# Mutating a nanobody against DarP

The nanobody covers a mostly helical surface of DarP, the dual-action ribosomal maturation protein of Gammaproteobacteria. The patch mixes alanines and leucines with charged side chains and takes in two short stretches of loop.

Target: MSENEEPIEDDEIELVSKTQLKRESLALRDLGATLVALSDQQLKRMPLPENIAAAVSEARRIKKHGALKRQLQYLGKLLRHSDPEPIRLALERLEEGHIEDRARFHRIEQWRDRLLSEGDSALGELVAEHPAVDRQHLRQLLRKAEKERKAEKPPATARVIFKYLRQLIATD

Starting nanobody: QLQLVESGGGLVQAGGSLRLSCTASGSAVLMGWFRQGPGKEREFVAVILVGIGNTYYVDSVKGRFTISRDNAKNTLYLQMNSLKSEDTAVYYCAAKGPYNPLSTYWGKGTRVTVSS

Structure prediction before any mutation:
């Protein structure tokens, strides 16, 4: 119990309430729960000290909710005794990358759809924004996609166009 | 700013079934269901850890309720079978994103009434 309270200097005793300390402990349990719930790929990007990594791994094996709650409380204590700020920063960088990846994905979809519906008009605009585009190659793909559409075939070439655009737009 | 929209609540006879849905507007690492019965505090029902797929339930619903998620539709489900009168509550969808662990996002809730 005493280890869960912040060391308090005389000048700061009146500024830190029991309720404030409880909120901070809940925040660290929430940080721990977030770590436990990450995918394997996301978790690998976290700068976890060895004891915290072990506690997260143990939590991920727990099947019962009550035991998970106790493990999350323990993980929160470990996070309190370690500096959690590098972990918070790494989570923020995941968010920044995720937001950028979603926006980029949406731009690629919009370009694909415009190329398929508008043809040469959209292609001209794409070349203006991305001069490295292989115009002839993309025209061939668009003609093939149109044949697939008219023949009511599965849109395999639309997926090829998406992959090409993904590589083209990623370099910015 | 994760938005959650629940649906599927309604009136059902004891022993019956309902399926609740919750569609999320963005990424979540934790998604779950809570409920608040008449005159009671909000209580935990079920949660799924999105990244690893683990599920957890309050003891009173184990074997009767199943939480699941459709990644393609970004939709959380709660299949509720063998409903009892004590399951009557407003059911809330809840989620946490990976980037702000202090914030829990809540839906408006969907009412489930189990009649005898």
């Amino acid at each position: 119990m005493s280890e869960n309270e912040e060391p308090i200097e005389d000048d700061e005793i009146e500024l830190v309430s029991k309720t404030q300390l409880k909120r901070e402990s809940l925040a660290l349990r929430d940080l721990g729960a977030t770590l436990v719930a990450l995918s394997d790929q996301q978790l690998k990007r976290m700068p976890l000290p060895e004891n915290i990594a072990a506690a997260v791994s143990e939590a991920r094996r727990i099947k019962k909710h009550g035991a998970l709650k106790r493990q999350l409380q323990y993980l929160g204590k470990l996070l309190r005794h370690s500096d959690p700020e590098p972990i918070r920063l790494a989570l923020e960088r995941l968010e920044e990358g995720h937001i950028e990846d979603r926006a980029r994905f949406h731009r690629i979809e919009q370009w694909r759809d415009r190329l398929l519906s508008e043809g040469d008009s959209a292609l001209g605009e794409l070349v203006a924004e991305h001069p490295a585009v292989d115009r002839q190659h993309l025209r061939q793909l668009l003609r093939k996609a149109e044949k697939e559409r008219k023949a009511e075939k599965p849109p395999a070439t639309a997926r090829v166009i998406f992959k090409y655009l993904r590589q083209l737009i990623a370099t910015d | 700013q994760l938005q959650l929209v629940e649906s599927g609540g309604g009136l059902v006879q004891a022993g019956g079934s309902l399926r609740l849905s919750c569609t999320a507007s963005g990424s979540a690492v934790l998604m779950g269901w809570f409920r608040q019965g008449p005159g009671k505090e909000r209580e935990f029902v079920a949660v799924i850890l999105v990244g690893i797929g683990n599920t957890y339930y309050v003891d009173s619903v184990k074997g009767r309720f199943t939480i699941s998620r459709d990644n393609a539709k970004n939709t959380l489900y709660l299949q509720m079978n063998s409903l009892k009168s004590e399951d009557t509550a407003v059911y809330y969808c809840a989620a946490k994103g990976p980037y702000n662990p202090l914030s829990t996002y809540w839906g408006k809730g969907t009412r489930v009434t189990v009649s005898s």

All structures and effects here are computed predictions, and none has been checked by experiment. Numbering is sequential along each chain and follows no antibody scheme. Each mutant is made from, and compared with, the best design so far.

## L30D

Binder L30, in CDR1, rests against target A33 and A37. Aspartate here is predicted to destabilize the complex strongly. No reliable pose emerges, probably because a carboxylate sheds water for little return beside two alanines, and target D30 may also repel it.

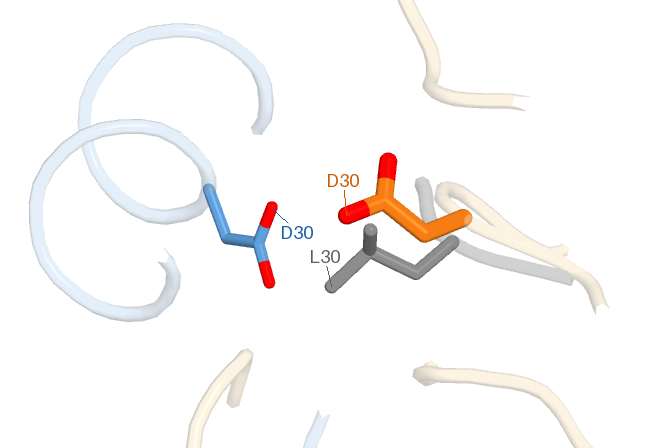
L30D near target D30, with the old side chain gray, the new one orange and the target's residues blue. Only one of the repeated predictions is pictured each time, with dashes for its possible hydrogen bonds; a bond that most other predictions lack is treated as absent in the text.

## N54Y

In CDR2, binder N54 hydrogen-bonds to the backbone of target R60. The change to tyrosine is predicted to destabilize the complex, and the docking becomes uncertain. The long aromatic side chain likely cannot put a donor where the amide had one.

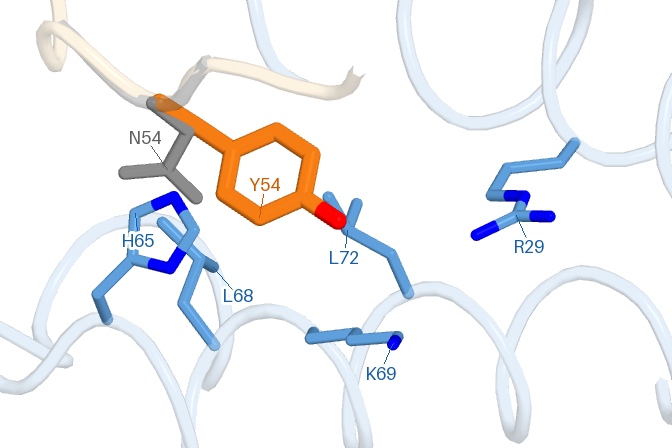
N54Y with target R29, H65, L68, K69 and L72.

## L102I

Binder L102, in CDR3, touches target A27. With isoleucine, predicted stability is about the same. The new residue also meets A27, so the branching of the side chain seems to matter little.

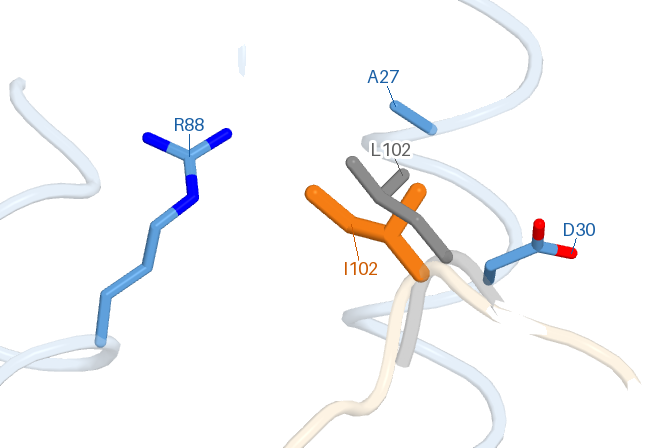
L102I with target A27, D30 and R88.

## Y56E

Binder Y56 lies against target K63, K64, H65 and L68 and hydrogen-bonds to the I62 backbone. Glutamate is predicted to destabilize the complex severely, leaving no dependable pose. Despite the nearby lysines, a negative charge apparently cannot replace the ring and its hydroxyl donor.

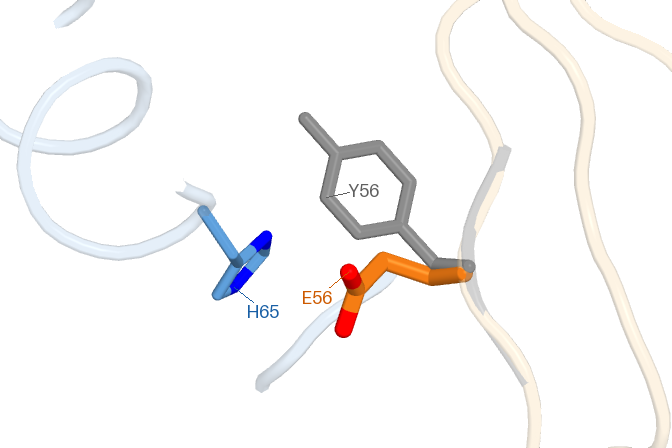
Y56E with target H65.

## Y56W

This mutant gives the same tyrosine's place along target I62 to H65 to tryptophan. A large destabilization is predicted, with no trustworthy placement. Taken with glutamate, this suggests that the site needs tyrosine's particular shape and hydroxyl.

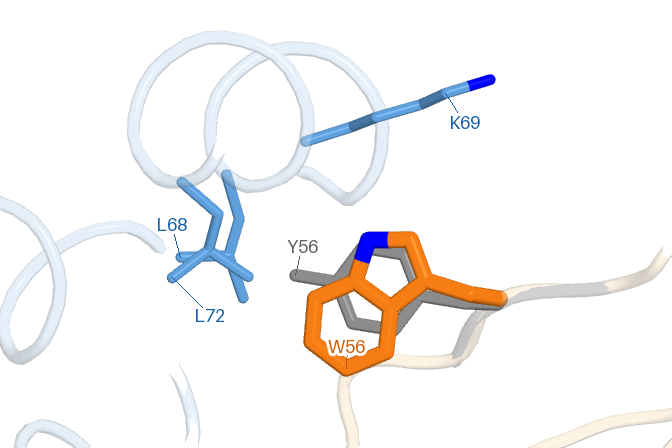
Y56W with target L68, K69 and L72.

## I52Q

Binder I52 leans on target R60. Glutamine is predicted to make the complex far less stable, and its contacts cannot be assigned with confidence. Isoleucine plausibly covers the hydrocarbon stem of the arginine, a job that suits a flexible amide poorly.

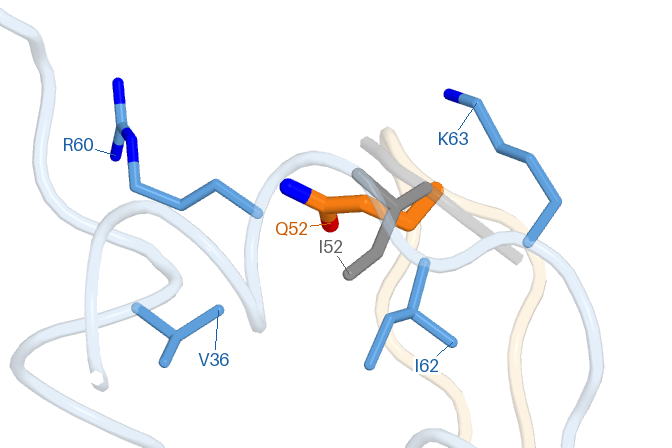
I52Q with target V36, R60, I62 and K63.

## N54H

Histidine replaces binder N54, the hydrogen-bond partner of the target R60 backbone. Predicted stability is essentially unchanged. Histidine keeps that bond, while binder K96 gains packing against target D30. A compact donor seems sufficient, which would also explain why tyrosine fares worse.

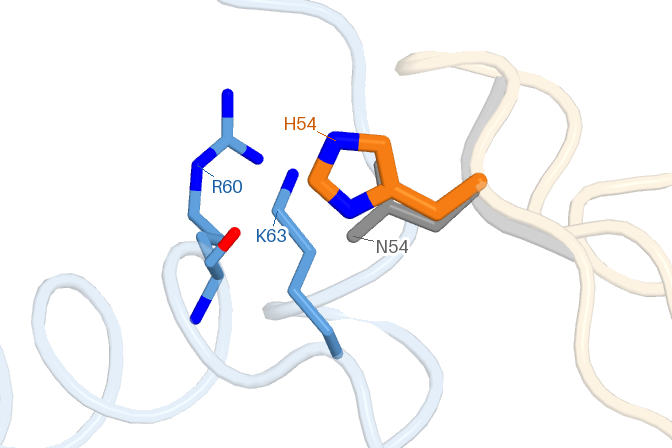
N54H with target R60 and K63.

## P101L

Binder P101, in CDR3, sits against target D30 and L31. Leucine is predicted to destabilize the complex, and the pose is unresolved. It may fit poorly in the loop as it stands, but there are no reliable contacts to show why.

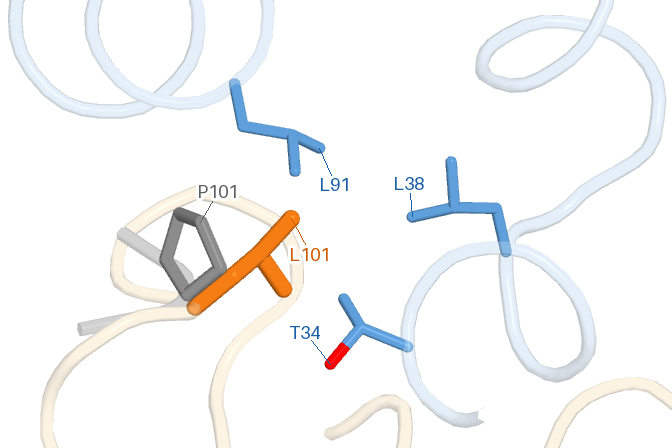
P101L with target T34, L38 and L91.

## G51L

Binder G51 shares a backbone-to-backbone hydrogen bond with target A37. Introducing leucine is predicted to destabilize the complex greatly. No convincing arrangement remains, likely because such a close approach of main chains leaves no room for a bulky side chain.

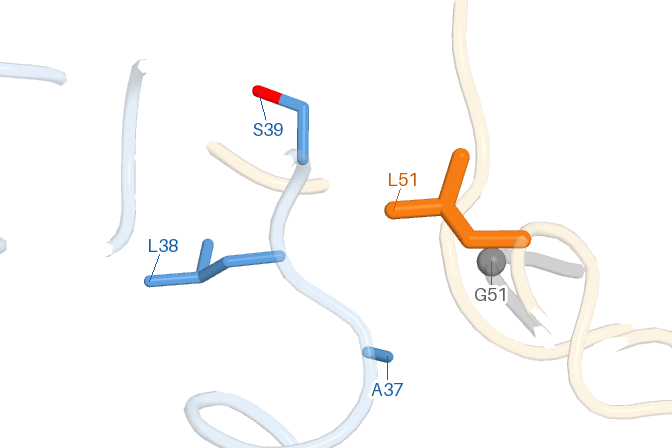
G51L with target A37, L38 and S39.

## S27R

Binder S27 touches and hydrogen-bonds to target H98. Arginine leaves predicted stability about level. It stays against H98 but trades the hydrogen bond for a salt bridge to target E95, perhaps an even exchange once the cost of ordering a long side chain is paid.

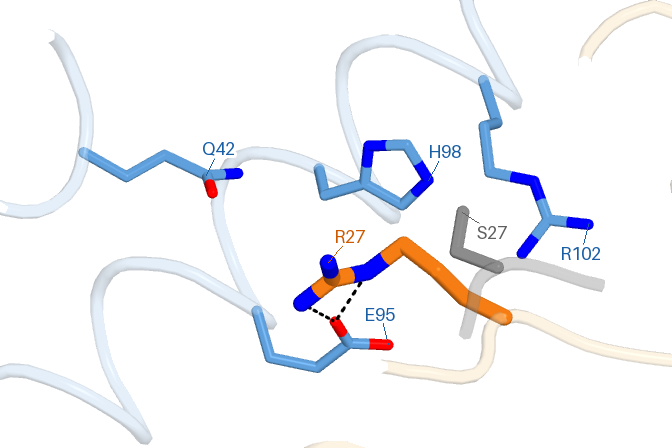
S27R with target Q42, E95, H98 and R102.

## Y99V

Binder Y99 contacts target L94 and E95. Valine is predicted to be roughly neutral. It meets target E92 and E95, while binder S27 gains a hydrogen bond to target R102 and binder K96 packs against target D30. The ring appears dispensable.

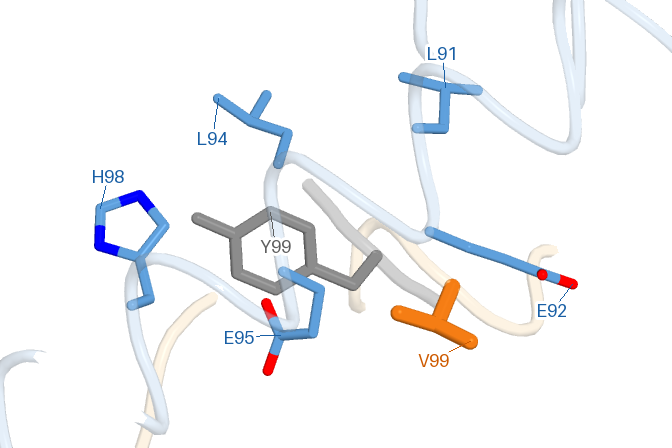
Y99V with target L91, E92, L94, E95 and H98.

## L102G

This mutation removes the binder side chain that touches target A27. It is predicted to stabilize the complex, and the mutant replaces the start as the best design so far. Glycine only grazes target D30, so contacts do not explain the gain. It may let CDR3 relax in a way that neither leucine nor isoleucine allows.

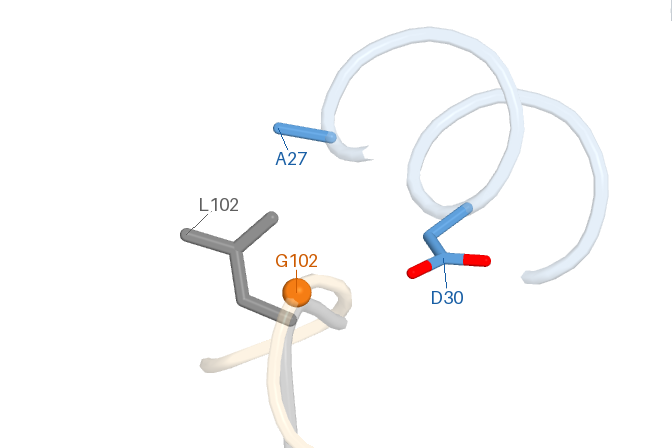
L102G with target A27 and D30.

## K96H

In the L102G design, binder K96 packs against target D30 and forms a salt bridge with it. Histidine is predicted to destabilize the complex and yields no clear pose. Shorter and mostly uncharged, it probably cannot maintain the ion pair.

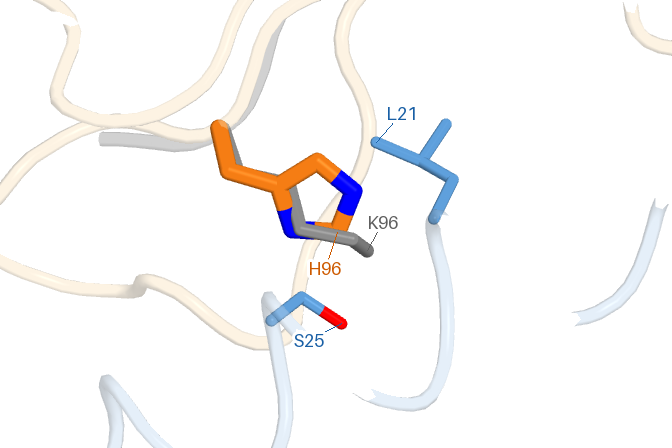
K96H with target L21 and S25.

## P98L

Binder P98 only brushes target T34, L91 and E95. Leucine is predicted to stabilize the complex and is carried forward with L102G. It settles against target L94 and E95, suggesting that the longer nonpolar side chain reaches helical surface that proline cannot cover.

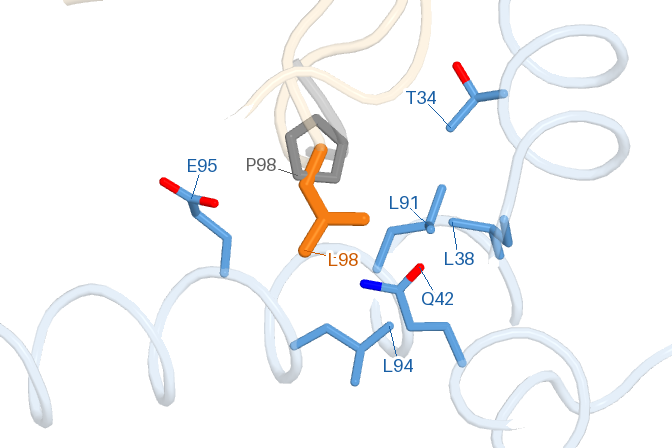
P98L with target T34, L38, Q42, L91, L94 and E95.

## Y99S

Binder Y99 now lies against target E92 and E95. With serine, the complex is predicted to be more stable, so this mutation is kept too. Serine retains both contacts and hydrogen-bonds to E95 through its backbone and side chain. A small hydroxyl likely suits this acidic spot better than bulky tyrosine or nonpolar valine, although valine was tried in the original loop.

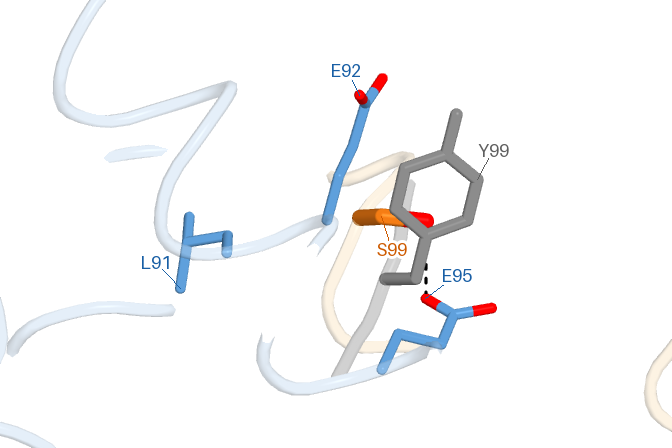
Y99S with target L91, E92 and E95.

## P101S

Binder P101 still rests on target D30 and L31. Serine makes little difference to predicted stability. It has no persistent target contact, and binder S99 loses its packing against target E95. Proline's contacts may therefore be worth little in this version of the loop.

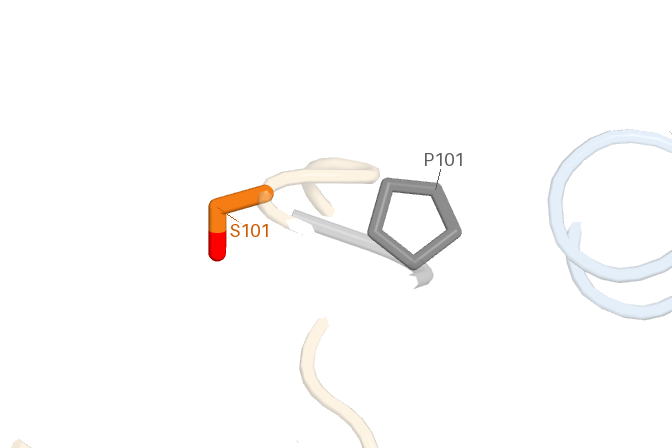
P101S, with no target residue close enough to be drawn.

## P101N

Asparagine takes the place of the same proline beside target D30 and L31. The predicted effect is close to neutral. Asparagine just skims target R88, while binder S27 gains packing and a hydrogen bond with target H98, possibly offsetting the lost contacts.

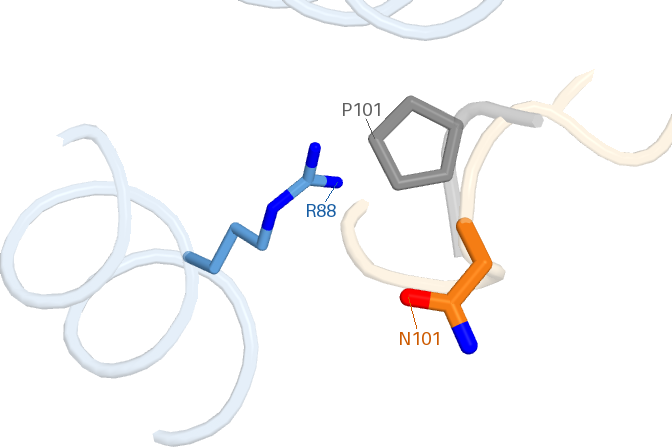
P101N with target R88.

## P101I

Here the proline against target D30 and L31 becomes isoleucine. This is predicted to stabilize the complex and is retained. Isoleucine keeps both contacts and adds target T34. Binder S27 gains a hydrogen bond to target H98, while binder S99 stops packing against target E92 and E95.

The likely benefit is nonpolar coverage that serine and asparagine lack. Leucine's poorer result could reflect its different branching or the original CDR3 it was tried in.

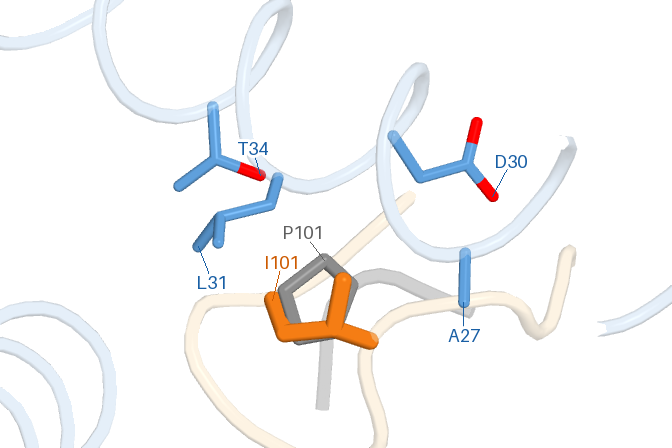
P101I with target A27, D30, L31 and T34.

## P98L, Y99S, P101I and L102G together

The best design overall carries these four CDR3 mutations. Its complex is confidently modelled and predicted to be far more stable than the starting one.

Final nanobody: QLQLVESGGGLVQAGGSLRLSCTASGSAVLMGWFRQGPGKEREFVAVILVGIGNTYYVDSVKGRFTISRDNAKNTLYLQMNSLKSEDTAVYYCAAKGLSNIGSTYWGKGTRVTVSS

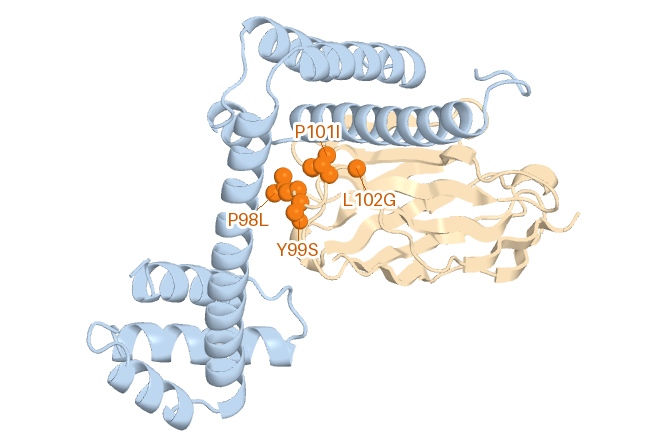
The final complex, with DarP pale blue, the nanobody pale orange and the side chains that differ from the start as orange spheres.

## What DarP wants from a binder

Around target A33 and A37, the predictions favor nonpolar binder L30 and a glycine at 51 for the backbone hydrogen bond. Along target R60 to L68, they favor hydrophobic binder I52, a compact donor such as asparagine or histidine at 54, and tyrosine at 56. Target D30 pairs with the positive charge of binder K96.

Elsewhere in CDR3, they favor leucine at 98 against target L94 and E95, isoleucine at 101 against target D30, L31 and T34, and small residues at 99 and 102. Serine and glycine serve there, though neither holds a clear contact in the final complex. Binder position 27 accepts serine or arginine.

The predictions argue against an acid at binder 30, bulk at 51, a polar amide at 52 and a large ring at 54, and against giving up Y56 or the K96 salt bridge.